# Nanobody substitutions against a Holdemania MarR family regulator

The target is a MarR family winged helix-turn-helix transcriptional regulator from Holdemania, possibly one domain of the full protein: MFKIKKALVSTNTKIYRTPFSPNEMNLLIFLSNNPHMDTAKVLTVTLGVSKSLVCRSVDSLMQKGYLRGEVDPRDHRITHLILTEKAAPIIQTLQENWTRFAQRVTQAISQEDLETYKRVNQQLIQNIQRLADADFDREETIEK

The starting binder is a nanobody (VHH): EVQLVESGGGLVQAGGSLRLSCVASGIDVGTALLAWYRQPPGNERDWVATINKDGTYYADSVKGRFTVSRDNAKNTLYLQMNSLEPEDTATYYCWDFSNDIWGQGTLVTVSS

Modelled complex:
Amino acid sequence: MFKIKKALVSTNTKIYRTPFSPNEMNLLIFLSNNPHMDTAKVLTVTLGVSKSLVCRSVDSLMQKGYLRGEVDPRDHRITHLILTEKAAPIIQTLQENWTRFAQRVTQAISQEDLETYKRVNQQLIQNIQRLADADFDREETIEK
Amino acid sequence: EVQLVESGGGLVQAGGSLRLSCVASGIDVGTALLAWYRQPPGNERDWVATINKDGTYYADSVKGRFTVSRDNAKNTLYLQMNSLEPEDTATYYCWDFSNDIWGQGTLVTVSS
């Protein structure tokens, strides 16, 4: 699983040249599909990458003009990340590249097998989360 | 080899019009994501406009005045600039997203 993810990212990047790092591309596509999940904390947790990598990628995308920050009116410690109009055509191209790549990667794999893979993977994620939550809750109860 | 060559810059009075061209080789202008940028004297490059297969996109500062278009037969990108202001004075560049390639630029000077 880890080796497949690394190979997917590496191969996609070689085939579809862009001026973005893999994490920058992931952030753009993720925010486009999930506009309500728009803080650095949420991105760190959801994308499963380090906070420092998220922060560096957000800073780079802001400097390039693809993201802007908007302070939450109810909690000034929170900054919402908003895609700019400049980003829209870029994201469309990145999504098209990913779609074409995914079609090639899944060639000769049946729809049934793909659905089974998705279901099993989702169950594994849920099981891991339950174990992590149980351990966290136990430690918090013990500590004063 | 991908190359982009801008032309059509020059001196124009405020309120005037100018059309810039970007002739491309090594890419298909009809399907590429292409953009115009400008660099005012002593400043950073600023985004002006983008065209992809689905549509056109503009910076707020040029909306309604500038129009990006293409001629697939000539493999050429255009920027039509109307109602020019002295603040539009800059070197204008075309840019290809996929290859991260810039042209050499063409200077536009808008005098009052």

The site combines a target loop (R17, T18, P19, F20) with a helical stretch from E85 to R100. In the starting design, binder CDR3 meets the loop, CDR1 and CDR2 face the helical stretch, and framework residues Y37 and W47 lie against target K86. Numbering is sequential along each chain and follows no antibody scheme.

Every structure and binding outcome described here is computed, not measured. Each step modifies the best design so far and is compared with it.

## 1. N52T + Y58K

With N52T + Y58K, predicted affinity is about unchanged. In CDR2, N52 hydrogen bonds to target Q92, whereas the shorter threonine only grazes target P89. Binder position 58 makes marginal contact with target E85 as either tyrosine or lysine, so the added charge finds no salt bridge. New contacts from binder W47 to E85 and binder S98 to target R17 may offset the lost bond. The starting design is retained.

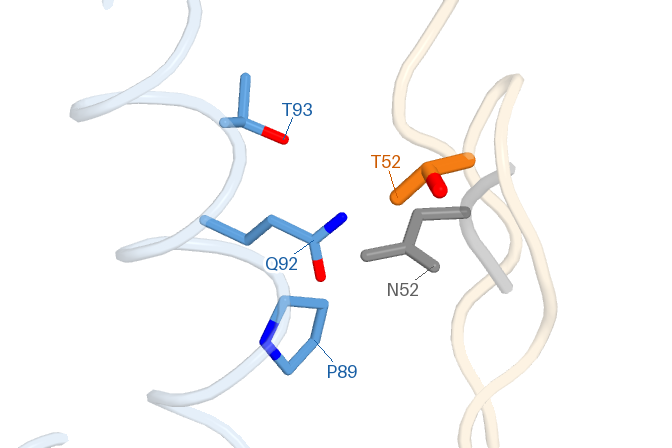
N52T near target P89, Q92 and T93, with the old side chain in gray, the new one in orange and target residues in blue. Here and below, any dashes link polar atoms that lie close in one sampled model; the description keeps to bonds found in a majority of the models.

## 2. F97N + D100W

The CDR3 pair F97N + D100W ranks far worse and is dropped. Binder F97 originally nestles among target T18, P19, F20 and I90, while binder D100 rests against P19. The variant cannot be placed reliably on the target. A small amide is probably a poor replacement for a ring in this largely nonpolar patch, but the bulky tryptophan could also be responsible.

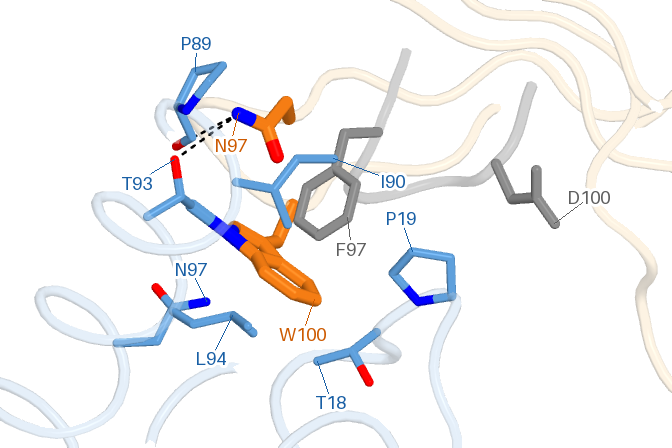
F97N + D100W with target residues including T18, P19, I90 and L94.

## 3. W95L + F97W

Predicted affinity falls sharply with W95L + F97W, and neither substitution is kept. Binder W95, in CDR3, has only light contact with target P19, Y66 and I90, near the patch that F97 covers. No dependable binding mode emerges for the variant. Tryptophan may be too large at 97, or W95 may be needed to support CDR3.

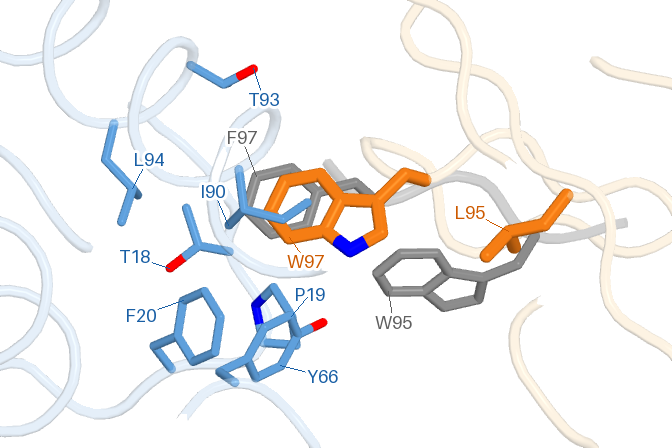
W95L + F97W beside target P19, F20, Y66 and I90.

## 4. Y57G + N99R

Y57G + N99R ranks much worse and is set aside. In CDR2, Y57 covers target A88 and P89 and hydrogen bonds to Q92; in CDR3, N99 hydrogen bonds to target R17. Glycine removes the ring, and arginine brings a positive charge toward R17. Either could explain why the modelled complex becomes uncertain.

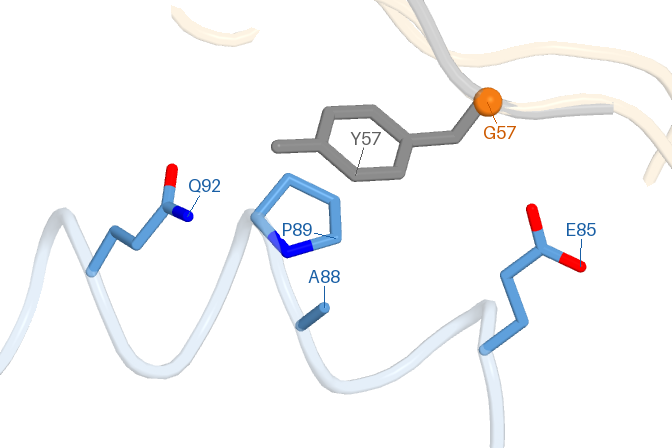
Y57G, overlaid on the earlier design's pose, near target A88, P89 and Q92.

## 5. D100M

On its own, D100M makes predicted affinity far lower, so aspartate stays. D100 lies against target P19, and the methionine variant has no trustworthy placement. This contact does not explain the loss, since a nonpolar side chain should suit proline. Aspartate may instead help set the shape of CDR3.

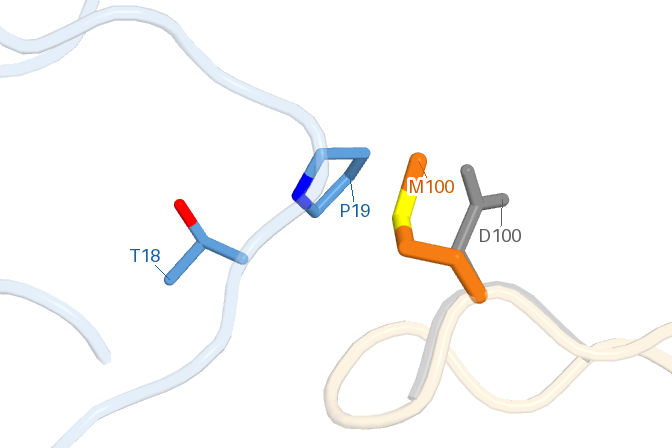
D100M, overlaid on the earlier design's pose, beside target T18 and P19.

## 6. N52V + F97S

For N52V + F97S, predicted affinity falls steeply, and the pair is discarded. Valine cannot reproduce the hydrogen bond from binder N52 to target Q92, and serine is too small to cover target P19, F20 and I90 as F97 does. The variant's position on the target is unresolved. Because step 1 tolerates losing the N52 bond, F97S is the likelier cause.

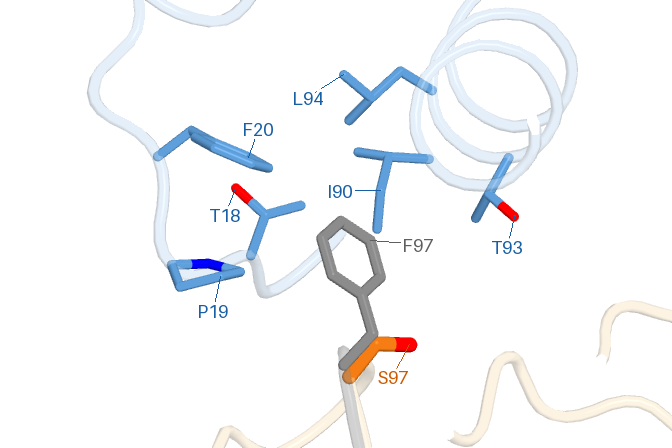
F97S, overlaid on the earlier design's pose, among target T18, P19, F20 and I90.

## 7. T50V + N99Q

T50V + N99Q ranks far worse and is not carried forward. Binder T50, in CDR2, contacts target P89, and N99 hydrogen bonds to target R17. Valine replaces a hydroxyl with a methyl, while glutamine extends the amide by one carbon. The variant yields no reliable complex, and the old contacts do not explain so large an effect from such conservative changes.

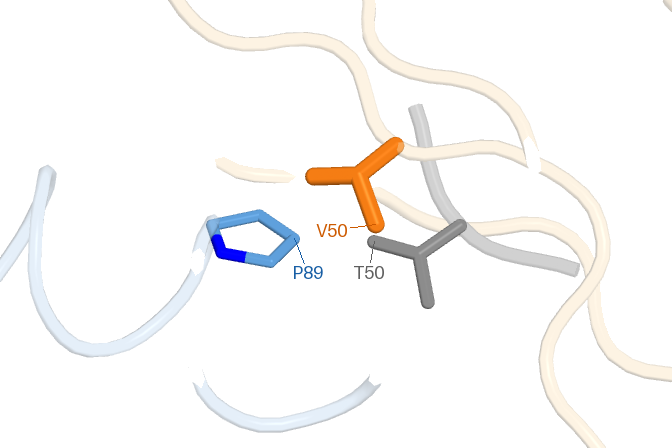
T50V next to target P89.

## 8. T50M + N99W

T50M + N99W leaves predicted affinity roughly level. The longer methionine keeps the contact with target P89 and also reaches K86 and I90. Tryptophan lies against target R17 in place of the asparagine's hydrogen bond. Added nonpolar contact may balance the lost polar one, and the starting design remains the best so far.

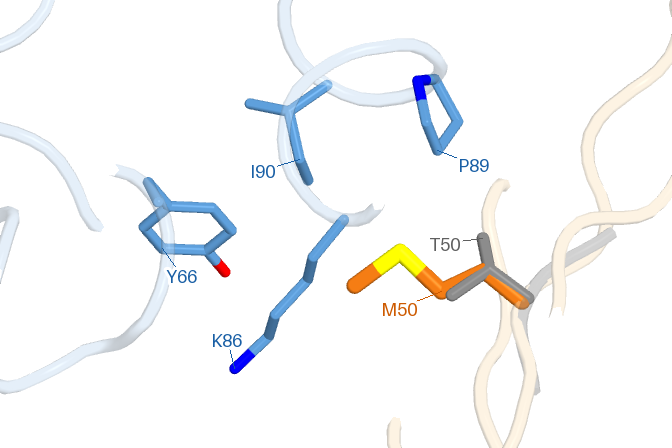
T50M with target Y66, K86, P89 and I90.

## 9. N52K + Y57D

Predicted affinity is much lower with N52K + Y57D, and both are rejected. The original CDR2 residues each hydrogen bond to target Q92, and Y57 also covers A88 and P89. The variant has no well-supported docking position. A short, charged aspartate seems ill suited to that nonpolar surface, although lysine may contribute to the loss.

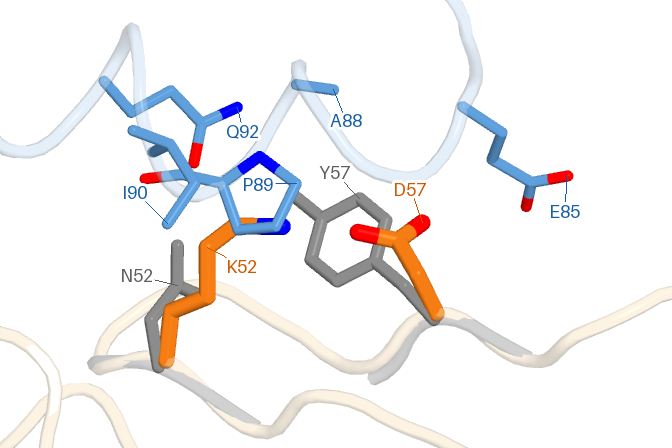
N52K + Y57D, overlaid on the earlier design's pose, near target A88, P89 and Q92.

## 10. D100Y

The single substitution D100Y ranks far worse and is dropped. Tyrosine could in principle stack against target P19, which D100 touches, yet the binder can no longer be placed with confidence. Together with step 5, this suggests that binder position 100 needs the small size or negative charge of aspartate.

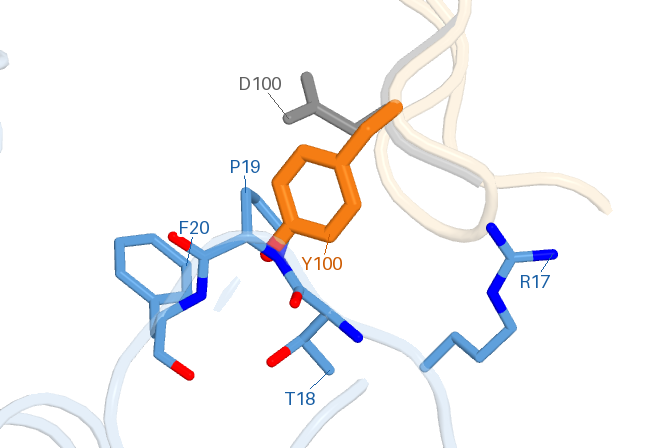
D100Y, overlaid on the earlier design's pose, beside target R17, T18, P19 and F20.

## 11. Y57H + F97S

With Y57H + F97S, predicted affinity falls a long way, and neither is adopted. Histidine offers a smaller, more polar ring to target A88 and P89, while serine removes the ring that meets target P19, F20 and I90. The predicted arrangement is unreliable. F97S is shared with step 6, so this result says little about histidine itself.

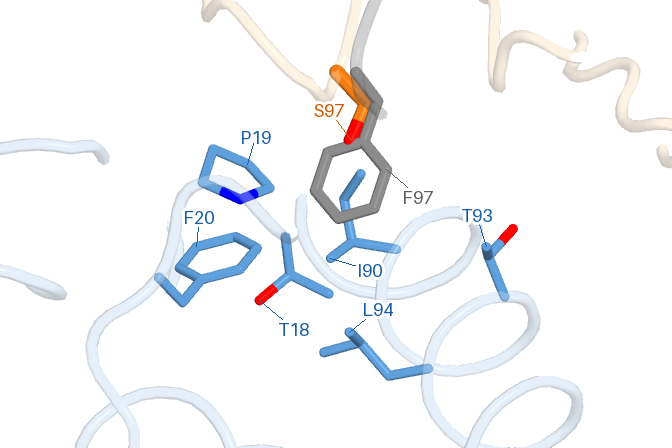
F97S among target T18, P19, F20 and I90.

## 12. Y57M

Y57M alone ranks much worse, and tyrosine is retained. Methionine is nonpolar but provides neither a flat ring for target A88 and P89 nor a hydroxyl for Q92, and no credible complex is predicted. Hydrophobicity alone therefore appears insufficient at binder position 57.

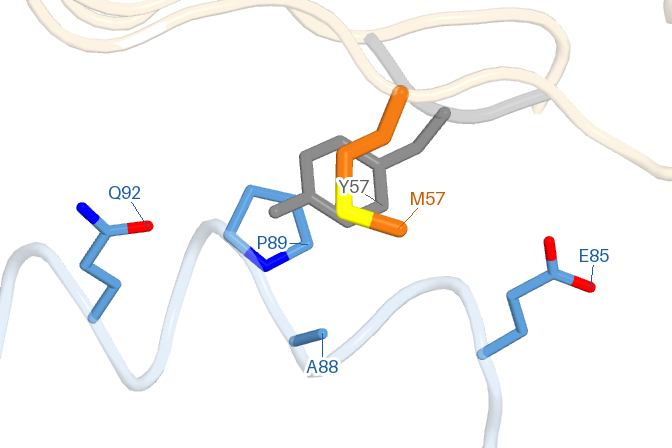
Y57M near target E85, A88, P89 and Q92.

## 13. Y57W

Y57W gives higher predicted affinity and becomes the best design so far. Tryptophan keeps the contacts with target A88 and P89 but gives up tyrosine's hydrogen bond to Q92. A broad aromatic face, which stacks well against proline, appears to matter more than that bond. This reading also fits the losses in variants carrying glycine, aspartate, histidine or methionine here.

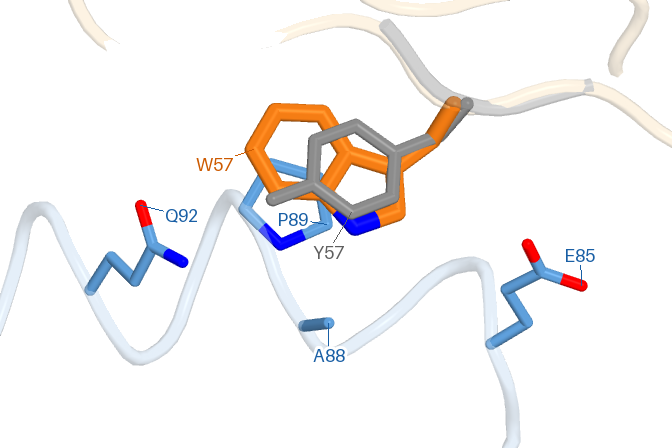
Y57W near target E85, A88, P89 and Q92.

## 14. L33G + F97D

L33G + F97D ranks far below the Y57W design and is discarded. Binder L33, in CDR1, contacts target P89 and I90, and F97 now touches target T93 as well as T18, P19, F20 and I90. The variant cannot be docked convincingly. The pair strips nonpolar cover from around I90 and introduces a charge, and either substitution could account for the result.

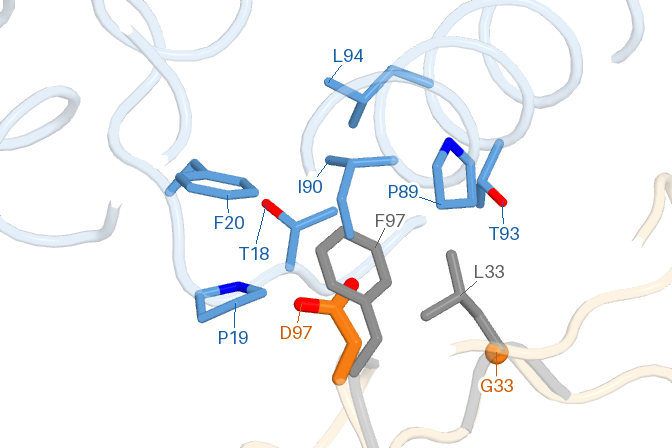
L33G + F97D, overlaid on the earlier design's pose, near target P19, F20, P89 and I90.

## 15. K53R

Predicted affinity holds about steady with K53R. In CDR2, K53 forms a salt bridge with target E96, whereas arginine sits near the like charge of target R100. Hydrogen bonds appear from binder N52 to the target P89 backbone and from binder S98 to the target R17 backbone, perhaps compensating. Lysine is kept.

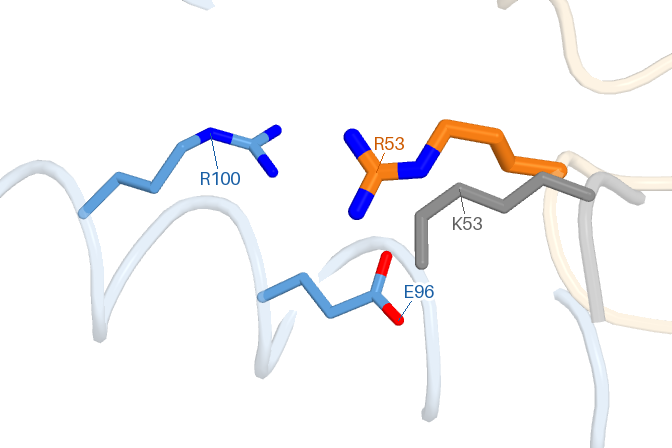
K53R with target E96 and R100.

## 16. D54S + F97Y

Predicted affinity rises with D54S + F97Y, and both join Y57W in the best design so far. In CDR2, D54 sits close to the like charge of target E96; neutral serine removes that pairing and only brushes Q92 and E96. Tyrosine at 97 preserves the ring contacts with target T18, P19, F20 and I90, loses the one with T93, and adds a hydrogen bond to T18.

Binder N52 also gains a hydrogen bond to the target P89 backbone, while binder K53 now lies near the positive target R100. Relieved repulsion at 54 and the new bond at 97 are both plausible contributors, and this step cannot separate them.

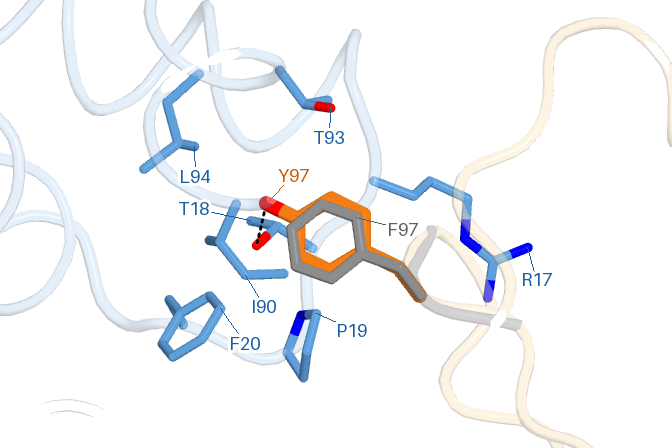
F97Y with target residues including T18, P19, F20 and I90.

## 17. T50V + N99W

T50V + N99W ranks far worse and is not kept. Valine touches target P89 as threonine does, and tryptophan lies against target R17, which N99 by now only skims. Binder N52 loses its hydrogen bond to the P89 backbone, but the contacts otherwise explain little. Suspicion falls on valine, since T50V also features in the loss at step 7 and N99W is tolerated alongside M50 in step 8. Neither is tested alone, however.

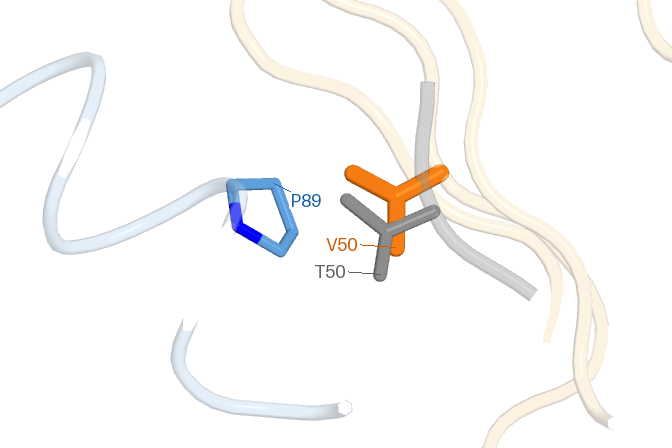
T50V next to target P89.

## 18. W57Y + Y97F

With W57Y + Y97F, predicted affinity is lower, and W57 and Y97 stay. Tyrosine at 57 regains its hydrogen bond to target Q92 but contacts P89 without A88. Phenylalanine at 97 reaches target L94 but cannot hydrogen bond to T18.

Elsewhere, binder S54 bonds to Q92 while N52 loses that bond, binder W95 settles against target I90, and binder S98 bonds to the target R17 backbone. These gains evidently do not compensate. The result agrees with step 13 on tryptophan but does not isolate the tyrosine hydroxyl at 97.

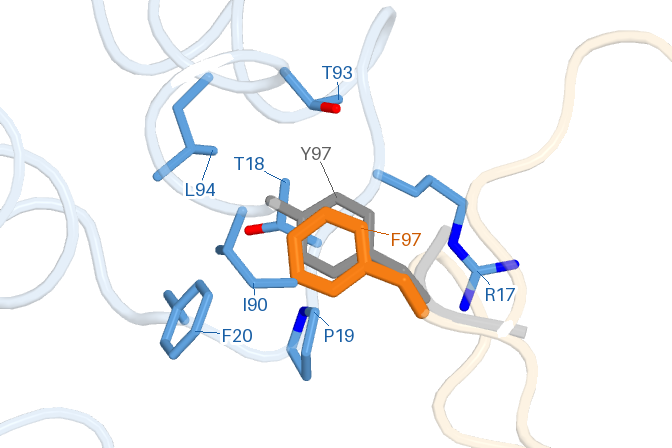
Y97F with target residues including T18, P19, F20 and L94.

## The best design and what the target wants

The best design overall comes from step 16 and carries D54S + Y57W + F97Y: EVQLVESGGGLVQAGGSLRLSCVASGIDVGTALLAWYRQPPGNERDWVATINKSGTWYADSVKGRFTVSRDNAKNTLYLQMNSLEPEDTATYYCWDYSNDIWGQGTLVTVSS

It ranks far better than the starting design, and its predicted interface is moderately confident.

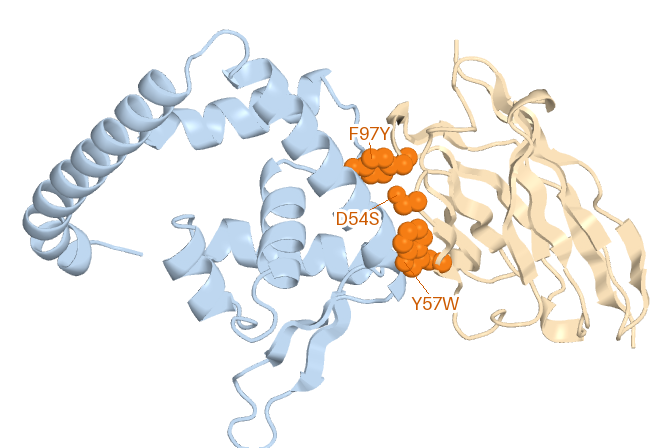
The whole final complex, with the target in pale blue, the binder in pale orange and side chains that differ from the start as orange spheres.

The predictions favor aromatic side chains at two binder positions. Position 57 does best with tryptophan over target A88 and P89, the only improvement traced to a single substitution. Position 97 suits tyrosine or phenylalanine against target T18, P19, F20 and I90, with tyrosine also bonding to T18. Variants with small polar residues or tryptophan at 97 all rank far worse, though each carries a second substitution.

Around these rings, binder L33 supplies nonpolar contact with target P89, I90 and T93, T50 touches P89, and N52 hydrogen bonds to Q92 and the P89 backbone. Framework Y37 and W47 meet target K86 but are never varied. A neutral residue at binder position 54, facing target E96, appears suitable, while lysine and arginine perform similarly at 53.

The predictions argue most directly against methionine at 57 and against replacing D100 with methionine or tyrosine. On evidence from paired substitutions, they also disfavor valine at 50 and any change that removes the ring at 57 or 97.